The target is a thioesterase from Actinomycetota: MVLVRRKLRRVREEQDRAPGRGSRSATPGHLPQTDARLMTVFDIEVAKRFKDLDPYDHVSNATFLDYVMEARVRVYRALGMYDRGVVGQVVVRQEINYLRPIRFSIEPLMTRTWFSHIGTSSFTMETQLIDEGQLAADAKSVMVCFDKVSSSSRPIPPEFRLLVEEHLEN

The starting binder is a nanobody, numbered sequentially along its chain: EVQLVESGGGVVQPGGSLRLSCVASRITDRLDFMAWYRQTPGNQRDWLATIINDWYLNYADSVKGRFTVSRDNAKNTVYLQMNSLRPEDTALYYCRDMINGYWGQGTLVTVSS

Here is the predicted structure of the unmutated complex.
């Protein structure tokens, strides 16, 4: 059954742009910092690009992992992790199930991302790619905090650990 | 509960070679980020080499050019090939899972005439 623990937020309804020309609010791939602190699941729109298509007008399988990476980076930004001295980390494992093709459309791809595990030096993020309301892929990415000078893993920095633990989805 | 098993240690003359193996006890465990260490009595474990998947290899200066780390994904095994062995290479050799921090039990290498 559903295992999501998050509080409802009303603050986000107030972030409409002024009525002007052209730009719609459908483009931002980040959440305001205050909103992100109350979430365990991050829903982020990712634009599809024409260069992502294979000759059959579907997004190539290789591009799915690029969308997963973009979603991950936007979660880091939404949590302010770059401002808190997040240091080098490497992706050591990625698993992905390709469930449906992703077709080109002007509608953005929806991504749903969460932290599913945290260890001493590693953490896992899971991402769903949702195209036109249907699950197209699910992925699991294992990251490790890595020190290039020592050629070793290192403990997750305490401030980063706290962020992941606050957003851990069991 | 991931356990690592080192093997291939033994007694060898100076200038000789040995190949050590590191296998995860469960066949489904992957060895994506592994390192080799060695330890002499009374000392801390010394780092020797690190391998991450197929894109990162690095060695301690003391073994560079003599030791080689490799992987065999079909056997879920990481190897340490040790050539031109010297008496100062005598030690207990460990592999380590750098994702989870697990150590093996070690395999003894003795280099003596």
């Amino acid at each position: 059954m559903v295992l999501v623990r998050r509080k409802l937020r009303r603050v986000r309804e107030e972030q409409d742009r002024a009525p002007g020309r052209g730009s719609r609010s459908a483009t931002p791939g980040h959440l305001p910092q205050t909103d992100a602190r109350l979430m365990t699941v991050f829903d982020i729109e990712v634009a599809k690009r024409f260069k992502d298509l294979d000759p059959y007008d579907h997004v190539s399988n290789a591009t799915f992992l690029d969308y997963v990476m973009e979603a991950r980076v936007r979660v880091y930004r939404a949590l302010g992790m770059y401002d808190r001295g997040v240091v080098g980390q490497v992706v050591v494992r990625q698993e992905i199930n390709y469930l449906r093709p992703i077709r080109f459309s002007i509608e953005p791809l929806m991504t749903r991302t969460w932290f599913s595990h945290i260890g001493t030096s590693s953490f896992t993020m899971e991402t769903q790619l949702i195209d036109e309301g249907q699950l197209a892929a699910d992925a699991k990415s294992v990251m490790v905090c890595f020190d290039k000078v020592s050629s070793s893993s290192r403990p997750i920095p305490p401030e980063f650990r706290l962020l992941v633990e606050e957003h851990l989805e069991n | 509960e991931v356990q690592l098993v080192e093997s291939g240690g033994g007694v060898v003359q100076p200038g000789g070679s040995l190949r050590l193996s590191c296998v995860a006890s469960r066949i489904t465990d992957r060895l994506d980020f592994m390192a080799w260490y060695r330890q002499t009595p009374g000392n801390q474990r010394d780092w020797l080499a690190t391998i991450i998947n197929d894109w990162y290899l690095n060695y301690a200066d003391s073994v560079k050019g003599r030791f080689t780390v490799s992987r065999d994904n079909a056997k879920n095994t990481v190897y340490l090939q040790m050539n031109s062995l010297r008496p100062e290479d005598t030690a207990l050799y460990y592999c380590r899972d750098m994702i989870n921090g697990y150590w093996g039990q070690g395999t003894l290498v003795t280099v003596s005439s």

All structures and outcomes here are computed predictions, and none has been confirmed by experiment.

What does R30Y/T50L/Y56V/I99Q, spread over all three CDRs, do to the starting binder?

Predicted binding is sharply reduced, so the starting design remains the current lead. Originally, R30 rests against target R93, T50 and Y56 hydrogen-bond to target S151, and I99 touches target V92 and V144. The variant cannot be placed reliably on the target, and the loss cannot be assigned to any one replacement.

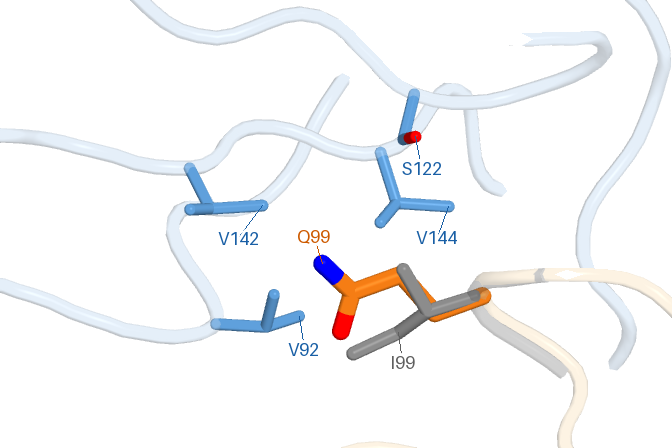
I99Q is overlaid on the earlier pose, with the old side chain in gray, the new one in orange, and target V92, S122, V142 and V144 in blue. Dashes in these pictures mark polar contacts in a single prediction; the text counts only contacts that most of the models share.

How does N58V in the binder's CDR2 fare?

It is predicted to be strongly deleterious. N58 forms a hydrogen bond with target S151, which a valine side chain cannot do. No dependable pose emerges, so the missing bond is a likely cause rather than a demonstrated one.

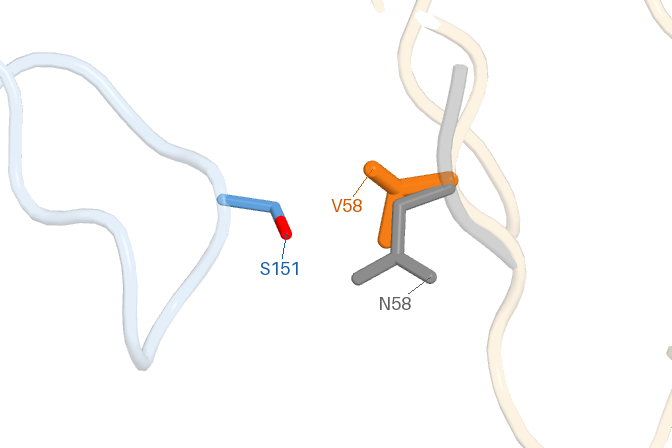
N58V is overlaid on the earlier pose beside target S151.

What happens with N100E in CDR3?

The modelled interaction gets stronger, and this variant becomes the current lead. N100 has no consistent partner, whereas E100 hydrogen-bonds to target H117 and S122. Glutamate is one carbon longer, which probably brings its carboxylate within reach of these polar groups.

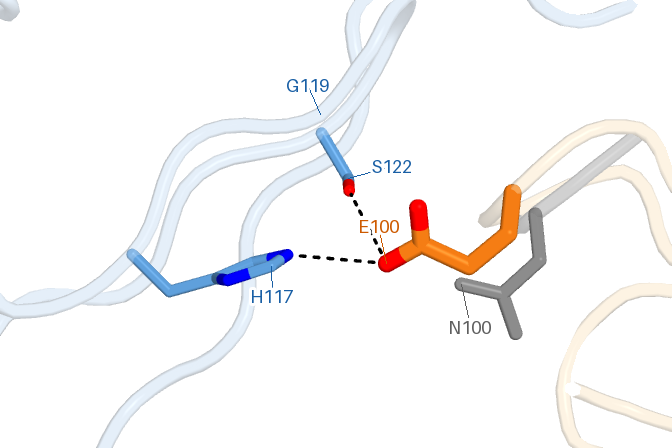
N100E is shown with target H117, G119 and S122.

How does the current lead respond to D29Y/R30Y/M98H/I99V, in CDR1 and CDR3?

Predicted binding is improved, and all four replacements are carried forward. Y30 lies against target R93 as R30 did, but without bringing two positive charges together. H98 keeps the contact M98 had with target S152 and engages target S153 more fully, through packing and hydrogen bonds. V99 retains a backbone hydrogen bond to target S122 but gives up packing against target V92 and V144, while position 29 has no lasting contact before or after.

Elsewhere, binder D32 gains contact with target V92, and E100 loses its bond to target S122. Charge relief and the histidine's contacts are both plausible reasons for the gain, but this trial cannot separate them.

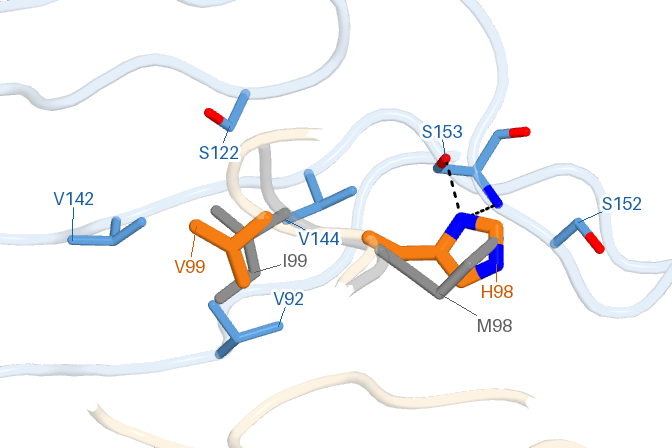
M98H/I99V is shown with target V92, S122, V142, V144, S152 and S153.

What is the effect of T28D in CDR1?

It is predicted to be beneficial and joins the current lead. Neither threonine nor aspartate touches the target consistently here, so the contacts do not explain the gain.

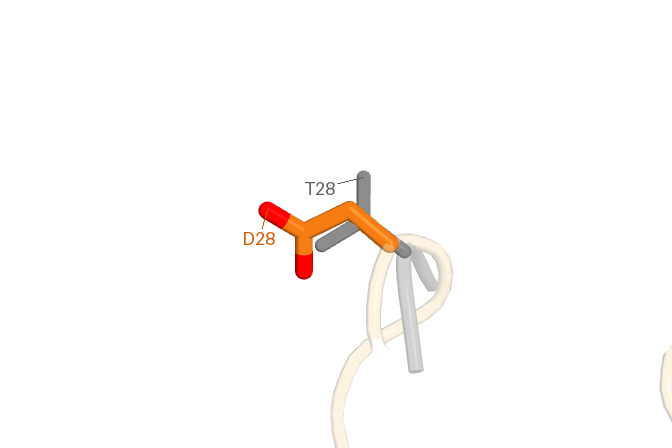
T28D is shown with no target residue near enough to draw.

What follows from T50Q in CDR2?

This replacement is predicted to destabilize the complex greatly. T50 sits against target S151 and hydrogen-bonds to its backbone, while the variant has no convincing pose. Glutamine can also form hydrogen bonds, so the site probably depends on threonine's particular shape and hydroxyl position.

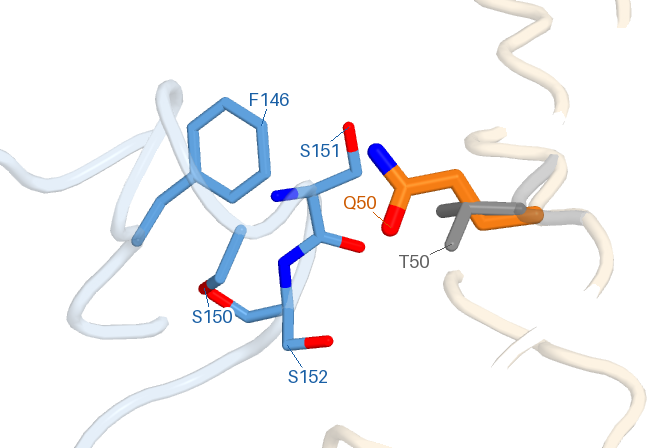
T50Q is overlaid on the earlier pose near target F146, S150, S151 and S152.

How does D32W/T50R/Y56W/H98Q, spanning the three CDRs, compare with the current lead?

The modelled interaction gets much weaker, with no reliable placement of the binder. The set removes the charge that pairs D32 with target R93, and alters the side chains that hydrogen-bond to target S151 (T50 and Y56) and S153 (H98). The previous trial makes T50R a suspect, though it is not isolated here.

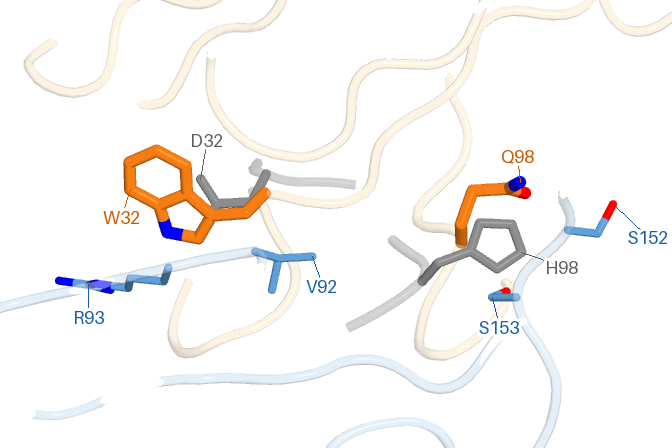
D32W/H98Q is shown with target V92, R93, S152 and S153.

What does N53D in CDR2 do?

Predicted binding is greatly reduced. N53 hydrogen-bonds to the backbone of target V92, whereas D53, in a different pose, contacts the target stretch from G119 to S122. Asparagine can donate a hydrogen bond and charged aspartate cannot, which may be why the hold on the strand is lost. The new hydrogen bonds do not appear to compensate.

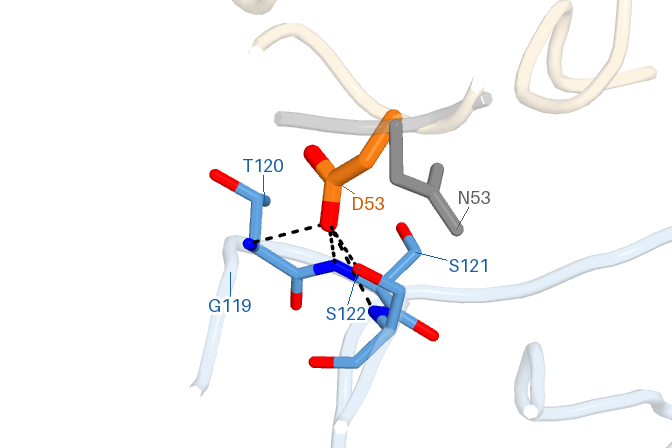
N53D is shown with target G119, T120, S121 and S122, with the old binder overlaid on the new pose.

How does F33V in CDR1 turn out?

It is predicted to be highly deleterious. F33 covers a hydrophobic patch formed by target V92, V144 and F146, and also reaches target S152 and S153. The variant has no trustworthy pose; valine, though hydrophobic, is presumably too small to span this surface.

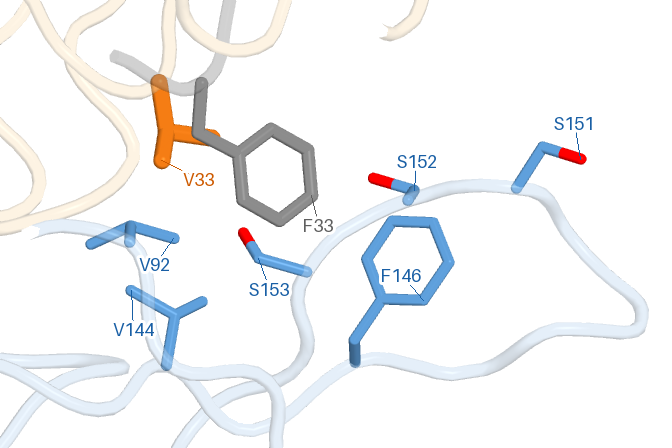
F33V is shown with target V92, V144, F146, S151, S152 and S153.

What comes of Y30E/F33L/T50N/H98T, across the three CDRs?

Predicted binding is severely reduced, and the binder's position becomes uncertain. The set takes away the rings that meet target R93 (Y30), the hydrophobic patch (F33) and target S153 (H98), along with the threonine at target S151. Binder positions 33 and 50 are each sensitive alone, so several losses may combine.

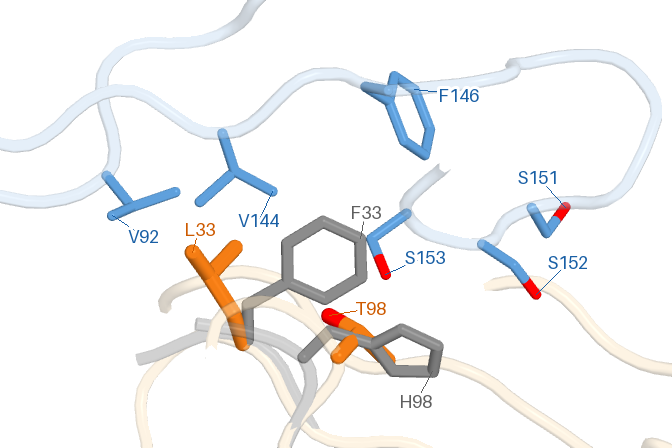
F33L/H98T is overlaid on the earlier pose with target V92, V144, F146, S151, S152 and S153.

What does Y56W in CDR2 do on its own?

Predicted binding is essentially unchanged, and the current lead keeps Y56. Tyrosine packs against target F146 and S151 and hydrogen-bonds to the latter. Tryptophan stays on target F146 and exchanges S151 for K148. This suggests that the hydroxyl is dispensable when another large ring supplies the packing.

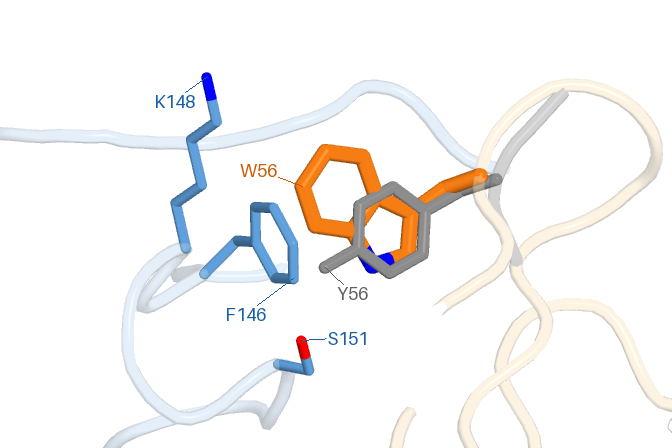
Y56W is shown with target F146, K148 and S151.

And what about Y56S at the same position?

The modelled interaction gets far weaker, and no clear pose is found. Serine keeps a hydroxyl but has neither the ring nor the reach of tyrosine. Together with Y56W, this points to aromatic packing against target F146 as the main contribution of this position.

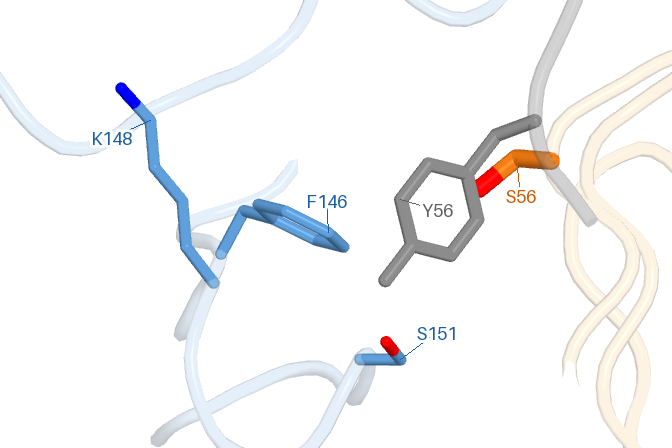
Y56S is overlaid on the earlier pose near target F146, K148 and S151.

How does D32N in CDR1 affect the complex?

It is predicted to be about neutral, so D32 stays. N32 loses the salt bridge with target R93 but still rests against target V92 and R93. The two side chains are nearly the same shape, suggesting that fit matters more than charge here.

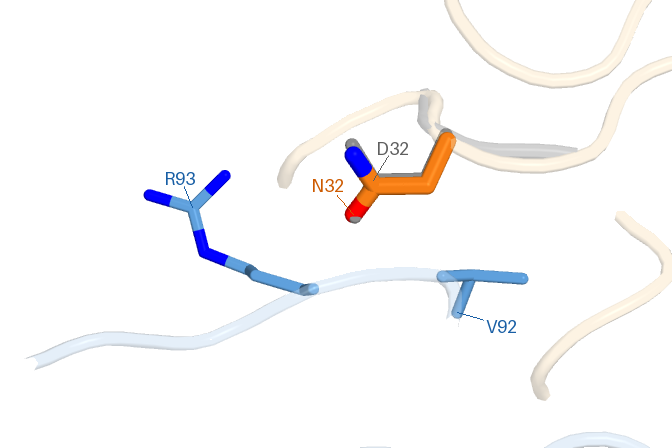
D32N is shown with target V92 and R93.

What is the result of Y30T in CDR1?

Predicted binding is reduced, and Y30 is retained. T30 still touches target R93 and even adds a hydrogen bond to it. A broad aromatic face may suit arginine better than a small polar group does, since a hydrogen bond at the surface must compete with water.

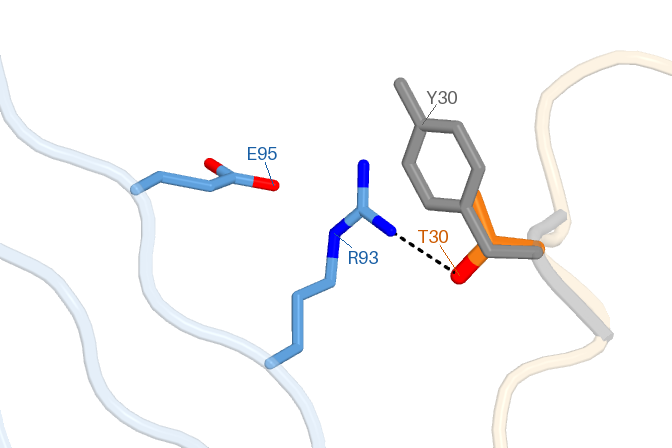
Y30T is shown with target R93 and E95.

How does the binder fare with N53R in CDR2?

The modelled interaction stays about as strong, and the current lead keeps N53. R53 preserves the hydrogen bond to the backbone of target V92 and adds packing there, perhaps offset by the nearby positive charge of target R93. Arginine, unlike aspartate, is a donor, which supports the earlier reading of N53D.

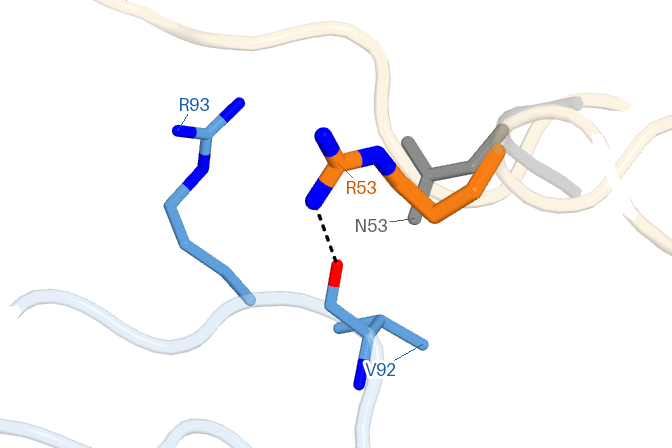
N53R is shown with target V92 and R93.

What does Y30F/D32E/T50G/V99T, involving all three CDRs, bring?

It is predicted to destabilize the complex severely, leaving no credible pose. Y30F and D32E are conservative changes beside target R93, and V99T alters a residue that bonds to target S122 through its own backbone. T50G removes the side chain that holds target S151. Every trial that replaces T50 fares far worse, making it a likely contributor, although the other replacements cannot be cleared.

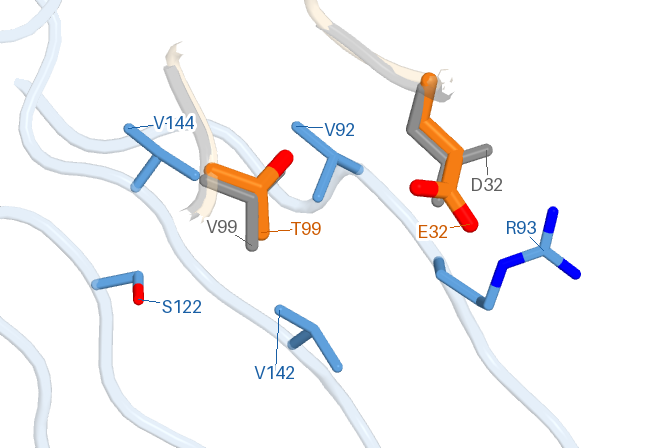
D32E/V99T is overlaid on the earlier pose with target V92, R93, S122, V142 and V144.

The best design overall carries T28D/D29Y/R30Y/M98H/I99V/N100E. Its predicted binding is greatly improved over the start, and its interface is modelled with moderate confidence.

Its sequence is: EVQLVESGGGVVQPGGSLRLSCVASRIDYYLDFMAWYRQTPGNQRDWLATIINDWYLNYADSVKGRFTVSRDNAKNTVYLQMNSLRPEDTALYYCRDHVEGYWGQGTLVTVSS

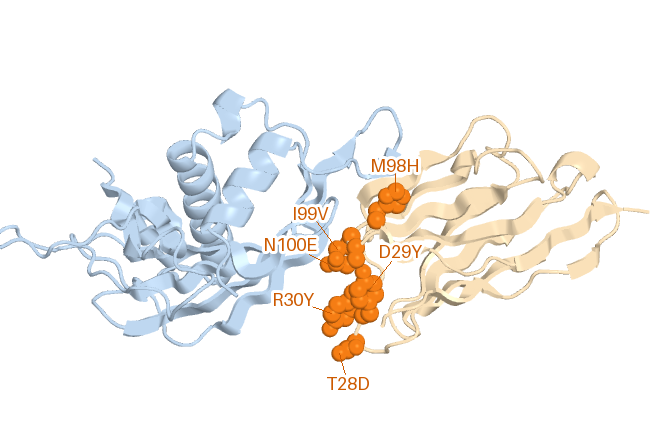
The final complex is shown with the target in pale blue, the binder in pale orange, and side chains that differ from the start as orange spheres.

Against this target, the predictions favor large aromatic side chains on the hydrophobic strand surface: phenylalanine at binder position 33 over target V92, V144 and F146, and tyrosine or tryptophan at 56 against target F146. Around these they favor well-placed polar groups, namely T50 and N58 at target S151, a hydrogen-bond donor at 53 for the backbone of target V92, and E100 reaching target H117.

Beside target R93, tyrosine is preferred to threonine at binder position 30, while aspartate and asparagine serve about equally at 32. H98 at target S153 is supported only as part of a group, and D28 helps for no visible reason. Binder W47, I52 and W55 also pack against the target but remain untested. The predictions disfavor shrinking the rings at 33 or 56, replacing T50, and placing aspartate at 53 or valine at 58.